The target was a putative thioesterase domain from a BD1-7 clade bacterium: MTNTLIDRLSEFVNENLPLMVNMGVSVESYDSKELVIQAPLSLNHNDKGTGFGGSLYCLCVMDAIGLAFMKCFEHGIDPDLVVGRAEIEYKAPVNSKNIQARSVSPDDKQWDEFFRDYEEFGKAAISLESHIHENGSVAVTFRGRFAIIGER

The starting design was an 87-residue minibinder: SDDDDDFGFDFGMKDAKKSFQKAFKDFLKKFGFDDDDNELSFEFKDGKPKFSLRFDEDNWVPFNAFLQLMLALWFFFNFVASVLANH

Backbone model:
Amino acid sequence: MTNTLIDRLSEFVNENLPLMVNMGVSVESYDSKELVIQAPLSLNHNDKGTGFGGSLYCLCVMDAIGLAFMKCFEHGIDPDLVVGRAEIEYKAPVNSKNIQARSVSPDDKQWDEFFRDYEEFGKAAISLESHIHENGSVAVTFRGRFAIIGER
Amino acid sequence: SDDDDDFGFDFGMKDAKKSFQKAFKDFLKKFGFDDDDNELSFEFKDGKPKFSLRFDEDNWVPFNAFLQLMLALWFFFNFVASVLANH
């Protein structure tokens, strides 16, 4: 199940999001509570050799919305997702050769409401986060609000 | 290393910030986003960049379009910051 879900998200990314492919984005892991996606620093650095802010933003938003994709896949839904809010804070430079963004799922009750709202109203929204750590501390914080508006 | 360097861009000037916000609003209009119902916030929190976008409920953006907008904004911001840093 989990490996099949990773394959499904990876196929979606590879087929539909050429930006993510060009950044070298891949799904590292998913365990129903946390989604980790990654990209190589070598394809995503600034002139100083640290993580390019635009790439860090794209990686974090992909990680956060990727969690919504995964939850929808678990429910047999191939979702049409939109972005309503996005906030990023750059707290420290990112120097790791393998840049990892981590999104921890909100409580199951929030997903229960999300899918209940989708079933009843044809749309639902949820707030999700993603973080990049460097040396045990948060280097980048992303918060977003996403909605399902249908199926693809 | 400096946050500005790691971010690839710096707002060291008050006038640079105003010009940046105006240019961003004009840029969003080119992509069909009206600035009356959408907003961009850019600020420094404890000397660290913070970047926020909010779309009006009727203007929520498909994810692939959002990614393209984010990259375009980043290239645009780097260009504007480079030009303004020479003043």

The site had two parts. The binder's second strand and the following loop paired, backbone to backbone, with the target strand from Val83 to Tyr90. Alongside, the binder's second helix covered a largely hydrophobic surface that included target Leu19, Phe52, Tyr57 and Val61. All structures and binding effects described here were computed, and experiments might show something different.

## Candidate 1: A81D/A85N

Binder Ala81 and Ala85, near the end of the second helix, had no stable target contacts. A81D/A85N was predicted to render the binder more potent, and this candidate became the incumbent, the design on which further changes were made.

Asp81 hydrogen-bonded to target Asn46 and the Gly53 backbone, while Asn85 met target Lys48 and hydrogen-bonded to Thr50. Binder Phe77 also settled against target Phe52, Gly53 and Gly54. Together, the longer polar side chains probably anchored the helix end.

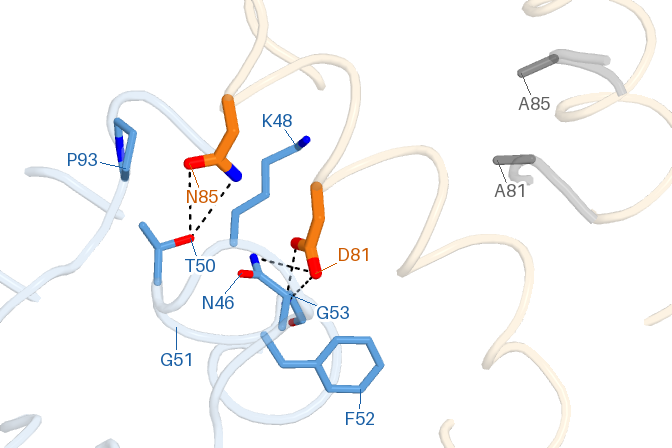
A81D/A85N is shown with old side chains gray, new ones orange, and target residues, including Asn46, Thr50 and Gly53, blue. Dashes in these pictures mark polar contacts in a single prediction; the description keeps to bonds found in a majority of the models.

## Candidate 2: F51E/F66L/L67A/N86T

Binder Phe51 and Phe66 both touched target Tyr57, among other residues, Leu67 met target Leu19 and Met20, and Asn86 had no lasting partner. It would seem that these changes left predicted affinity far lower. No reliable complex emerged, plausibly because three hydrophobic side chains were shrunk or given a charge at once.

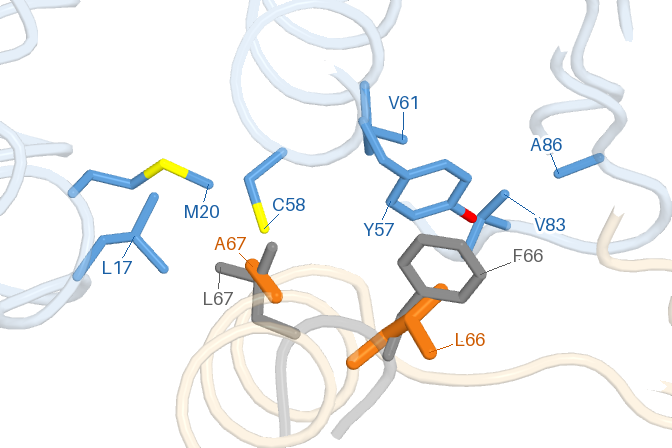
F66L and L67A are shown with target Met20, Tyr57 and Val83.

## Candidate 3: L53K/V61L

Binder Leu53 and Val61 made backbone hydrogen bonds to target Ala86 and Val83, respectively. Predicted binding after L53K/V61L: sharply reduced. The binder could not be placed with confidence. Backbone bonds alone did not explain this, though lysine may have been a poor fit in nonpolar surroundings.

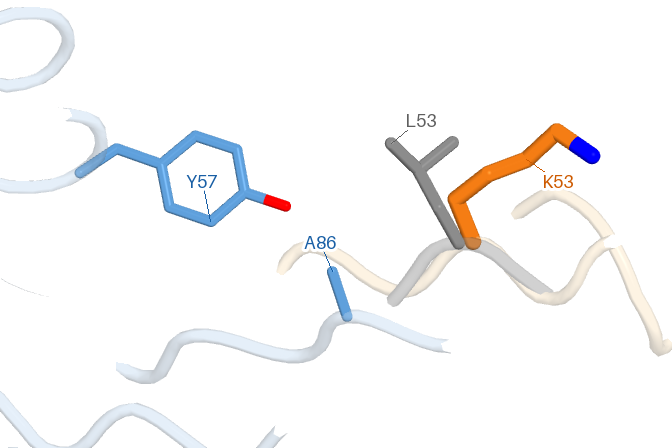
L53K is shown with target Tyr57 and Ala86.

## Candidate 4: L53K/L67A/L71M/L84F

Binder Leu53 paired with target Ala86, Leu67 and Leu71 shared target Leu19, and Leu84 rested against target Tyr90, Ala92 and Pro93. The changes rendered the modelled binder far less potent. Its position became uncertain, and added charge, lost packing or crowding by phenylalanine could each have contributed.

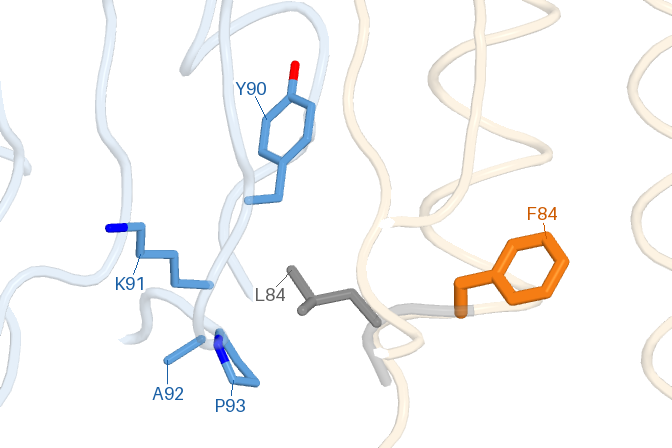
L84F is shown with target Tyr90, Ala92 and Pro93.

## Candidate 5: V61A/F63Q/L71F/V80T

Binder Phe63 sat among target Leu17, Val61, Met62 and Ile65. Binder Val61, Leu71 and Val80 met target Val83, Leu19 and Tyr90, respectively. The set appeared to leave computed affinity much lower, with no dependable binding geometry. Polar glutamine in a hydrophobic cluster was a likely cause, though it was not tested alone.

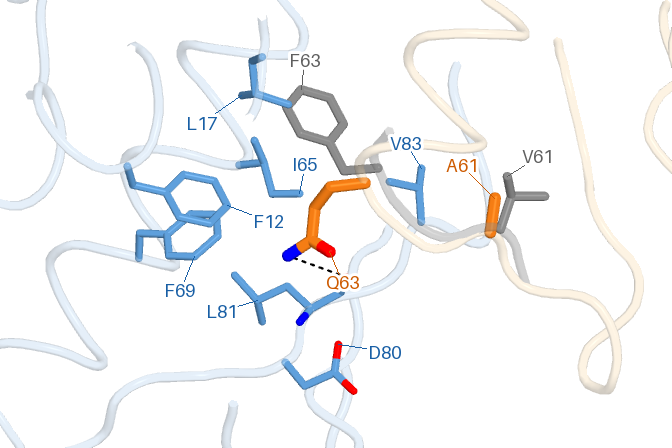
F63Q and V61A are shown with target Leu17, Ile65 and Val83.

## Candidate 6: L53I/W60R/V80I/L84V

Binder Trp60 spread from its loop across target Val82 to Gly84, Ala125, and Arg145 to Ala147. Leu53 paired with target Ala86, while Val80 and Leu84 shared target Tyr90. Expected binding after these changes: reduced. No convincing pose was found. The least conservative change, W60R, may have hurt by replacing a broad ring with a positive charge near target Arg145.

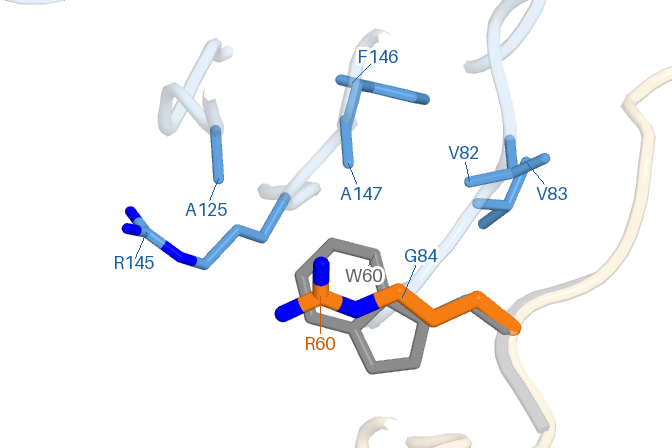
W60R is shown with target Val82, Arg145 and Ala147.

## Candidate 7: K48V/P49E/F66L/M70E

Binder Lys48 and Pro49 touched target Lys91 and Tyr90, respectively. Phe66 contacted target Tyr57, Val61, Val83 and Ala86, and Met70 lay on target Tyr57 and Cys58. The changes were predicted to make the binder less potent.

Val48 and Glu49 kept their predecessors' contacts, but Leu66 reached only target Val83, and salt bridges to target Glu89 disappeared. Glu70 gained a hydrogen bond to target Tyr57, probably too little to repay the lost packing and the cost of drawing a charge out of water.

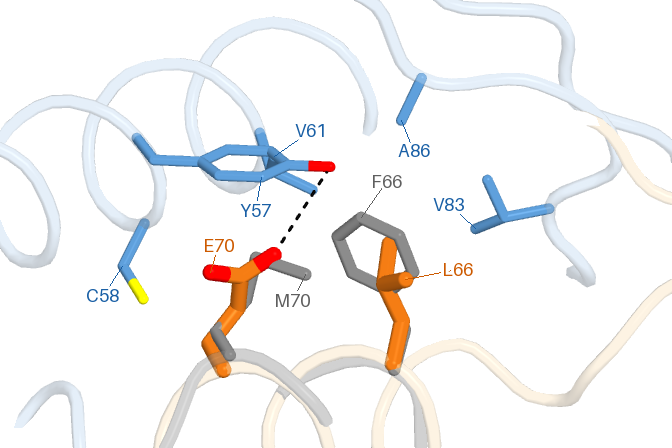
F66L and M70E are shown with target Tyr57, Cys58 and Val83.

## Candidate 8: F55V/V61F/P62F/F63W

Binder Phe55 and Val61 paired with target Gly84 and Val83, Pro62 grazed target Leu81 and Val82, and Phe63 occupied the cluster around target Ile65. It would seem that the changes left modelled affinity lower. The complex was poorly defined, perhaps because three consecutive large rings crowded the turn into the helix.

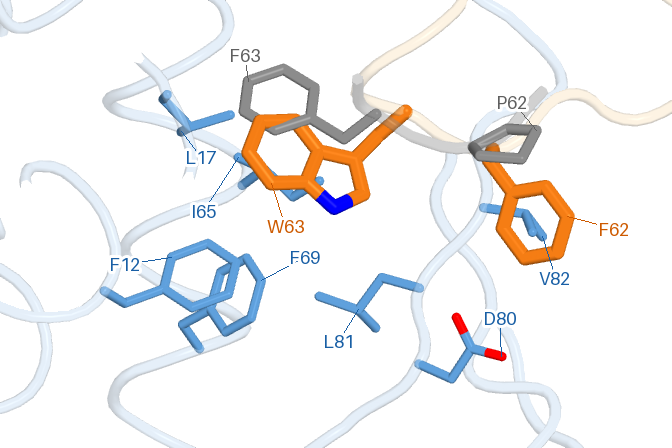
F63W and P62F are shown with target Leu17, Ile65 and Leu81.

## Candidate 9: S52V/L71Q

Binder Ser52, on the second strand, touched target Glu87, and Leu71, on the second helix, touched target Leu19. Predicted binding after S52V/L71Q: greatly improved. This candidate became the incumbent.

Both new residues kept the same partners, and binder Trp74 gained contact with target Cys58. The contacts hardly explained so large an effect. Valine favors strand conformations and may have steadied the pairing, while glutamine may have suited a partly exposed edge.

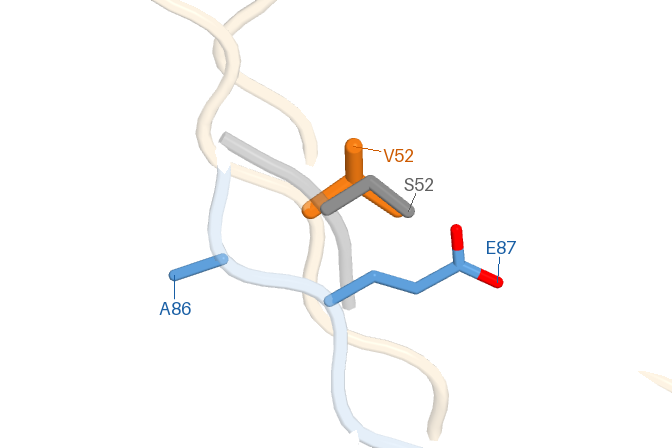
S52V is shown with target Ala86 and Glu87.

## Candidate 10: F63R/N64L/Q71R/L84I

Binder Phe63 filled its hydrophobic cluster and made a backbone bond to target Leu81. Asn64 had no regular partner, Gln71 touched target Leu19, and Leu84 met target Tyr90, Ala92 and Pro93. The changes rendered the binder far less potent in the prediction, and no trustworthy pose remained. Burying arginine where Phe63 had been was the likeliest problem.

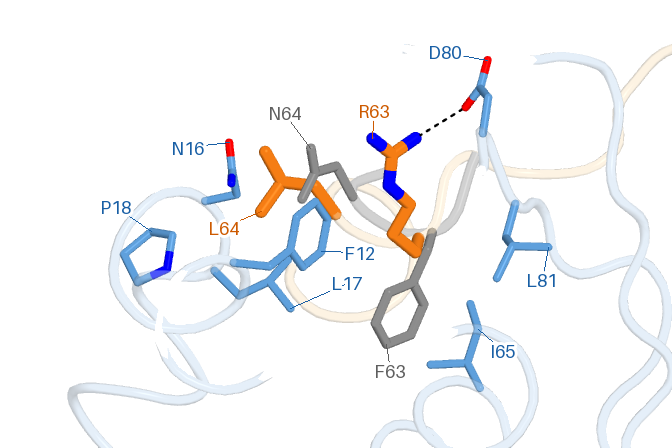
F63R and N64L are shown with target Leu17, Ile65 and Leu81.

## Candidate 11: F77V/N86L

Binder Phe77 covered target Phe52, Gly53, Gly54 and Tyr57, whereas Asn86 only brushed target Lys48. F77V/N86L appeared to leave predicted affinity much lower.

Val77 reached just the glycines, and Leu86 found no stable partner. Binder Phe66 also lost target Tyr57, and Leu84 lost target Ala92 and Pro93, suggesting that the Phe77 ring had helped seat the whole helix.

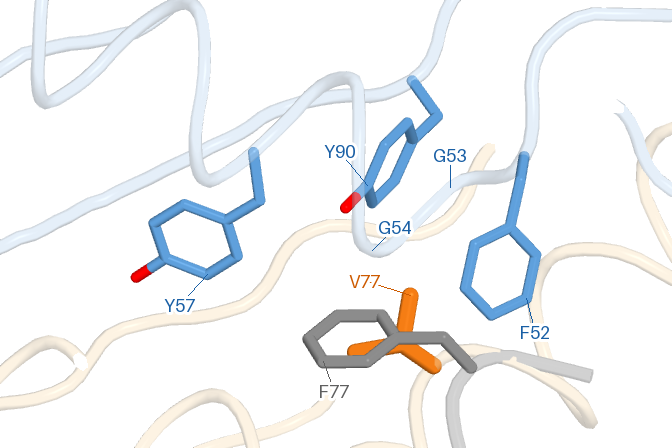
F77V is shown with target Phe52, Gly53, Gly54 and Tyr57.

## Candidate 12: A16V/L53I/M70L/L84V

Binder Ala16, in the first helix, had no persistent target contact. Leu53 paired with target Ala86, Met70 lay on target Tyr57 and Cys58, and Leu84 met target Tyr90, Ala92 and Pro93. Computed binding after these changes: improved. All four passed into the new incumbent.

The changed positions kept their partners, while binder Leu67 and Trp74 lost target Leu19, so contacts offered no clear explanation. Isoleucine's preference for strands, or leucine being less flexible than methionine, may have helped.

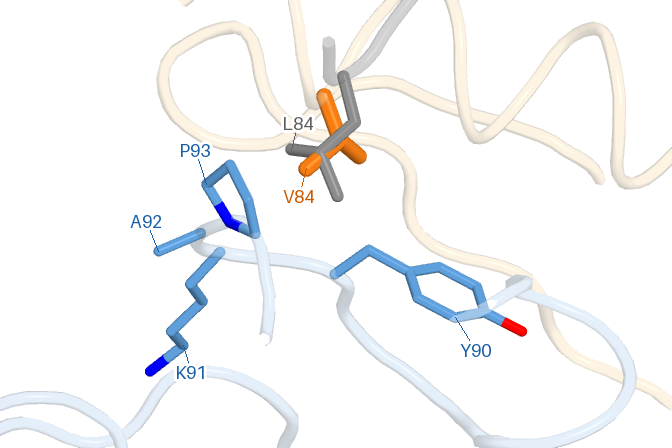
L84V is shown with target Tyr90, Ala92 and Pro93.

## Candidate 13: K48Y/F55T

At opposite ends of the paired strand, binder Lys48 and Phe55 lay against target Lys91 and Gly84, each hydrogen-bonding to its partner's backbone. K48Y/F55T was predicted to render the binder far less potent.

Both bonds were lost. Tyr48 still touched target Lys91 and added Tyr90, but Thr55 only skimmed the target strand. Glycine leaves a flat surface that a ring can cover, so removing Phe55 was plausibly the greater cost.

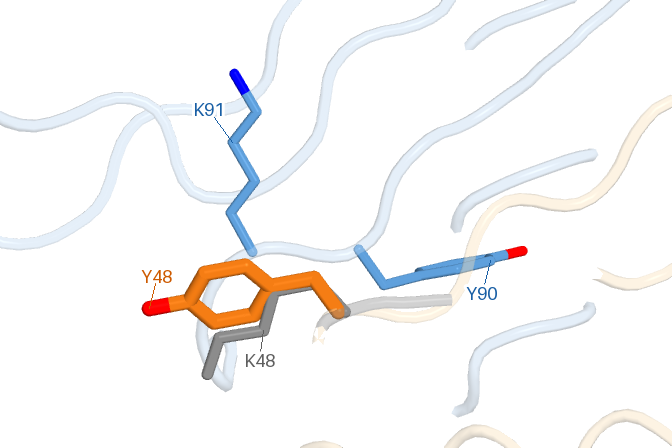
K48Y is shown with target Tyr90 and Lys91.

## Candidate 14: W60Y/A65V

Binder Trp60 spanned the target sheet around Val82, Ala125 and Ala147, while Ala65 made no consistent contact. It would seem that W60Y/A65V left predicted affinity about where it was, and the incumbent stayed.

Tyr60 retained target Val82 to Gly84 and Ala147 but lost Ala125, Arg145 and Phe146, and Val65 added no contact. A smaller aromatic ring apparently covered enough of the patch.

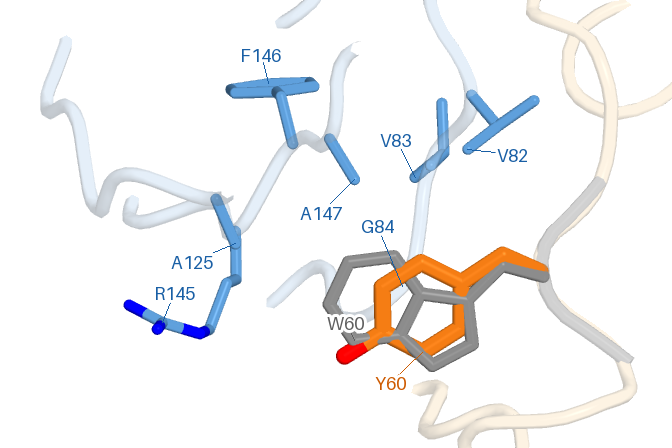
W60Y is shown with target Val82, Gly84 and Ala147.

## Candidate 15: K48I/N86S

Binder Lys48 touched target Lys91 and bonded to its backbone, while Asn86 had no steady partner. Modelled binding after K48I/N86S: essentially unchanged, so the incumbent was kept.

Ile48 lay against target Glu89 and Lys91 without the hydrogen bond, and Ser86 remained unengaged. That bond was probably dispensable, or offset by the new packing.

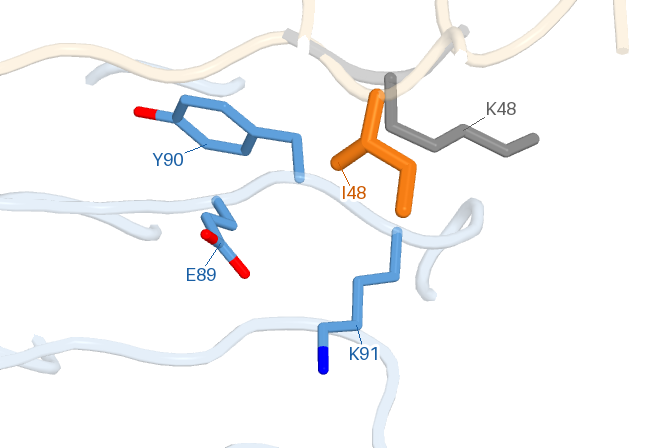
K48I is shown with target Glu89 and Lys91.

## Candidate 16: L70Q/V80I

Binder Leu70 rested on target Tyr57 and Cys58, and Val80 on target Tyr90. L70Q/V80I rendered the modelled binder less potent.

Both replacements kept those partners, though binder Asn85 lost target Pro93 and binder Lys48 lost its hydrogen bond. Glutamine, like glutamate earlier, may have been too polar for position 70, but extra bulk at position 80 could also have shifted the helix.

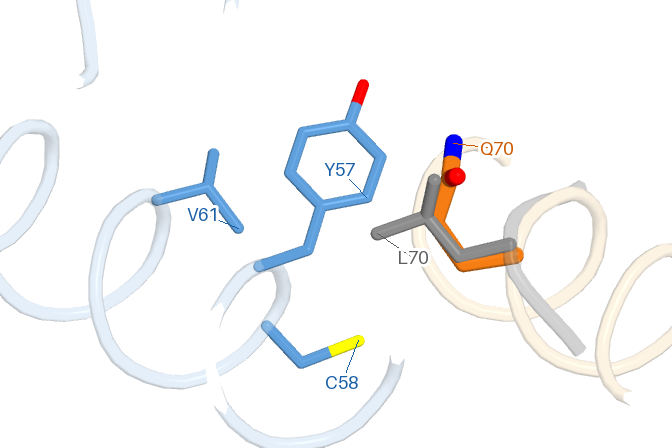
L70Q is shown with target Tyr57, Cys58 and Val61.

## Candidate 17: P49S/I53V/F55I/V61L

Binder Pro49, Ile53, Phe55 and Val61 made backbone bonds to target Tyr90, Ala86, Gly84 and Val83, respectively. The changes appeared to leave computed affinity far lower.

All those bonds survived, but Ser49 no longer nestled against target Tyr90, and binder Val84 lost target Ala92 and Pro93. Strand pairing seemed insufficient without well-fitting side chains, although no single change could be blamed.

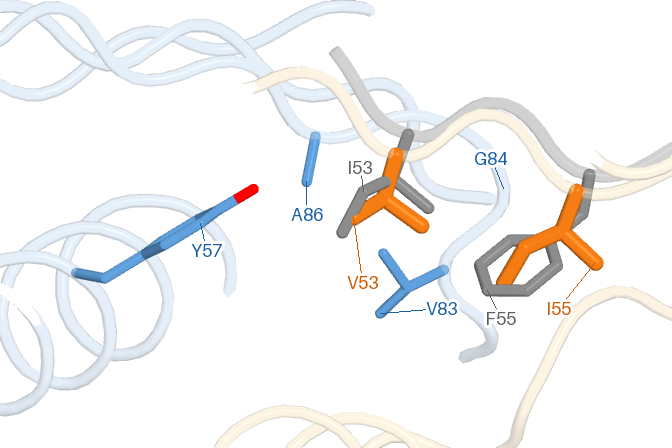
I53V and F55I are shown with target Tyr57, Gly84 and Ala86.

## The resulting design

Candidate 12 was the best overall, with predicted binding far better than at the start. It carried A16V/S52V/L53I/M70L/L71Q/A81D/L84V/A85N.

Its sequence was: SDDDDDFGFDFGMKDVKKSFQKAFKDFLKKFGFDDDDNELSFEFKDGKPKFVIRFDEDNWVPFNAFLQLLQALWFFFNFVDSVVNNH

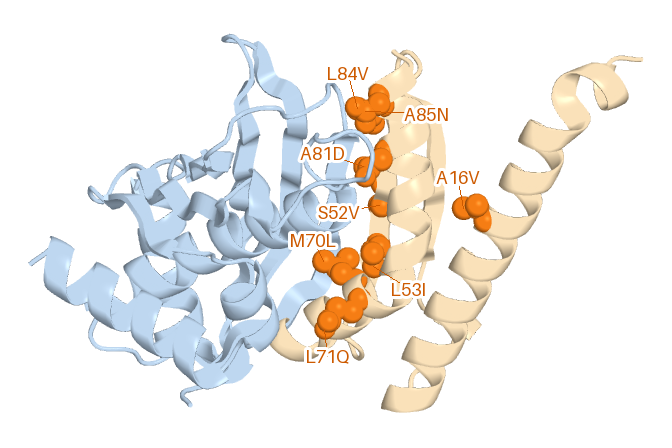
The final complex is shown with the target pale blue, the binder pale orange, and side chains that differ from the start as orange spheres.

The predictions favored a binder strand paired along target Val83 to Tyr90, with Val52 and Ile53 as branched side chains, Phe55 over target Gly84, and tryptophan or tyrosine at binder position 60. On the binder helix, they favored phenylalanine at 63, 66 and 77, a nonpolar residue at 70, and Asp81 and Asn85 hydrogen-bonding to the target loop around Asn46 and Thr50. Glutamine was accepted at binder position 71, as were isoleucine at 48 and serine at 86.

They disfavored candidates that put charged or polar residues at binder positions 51, 53, 55, 63 or 70, placed arginine at 60, shrank the interface phenylalanines, or crowded the loop before the helix. Because every candidate combined changes, these preferences at individual positions remained inferences.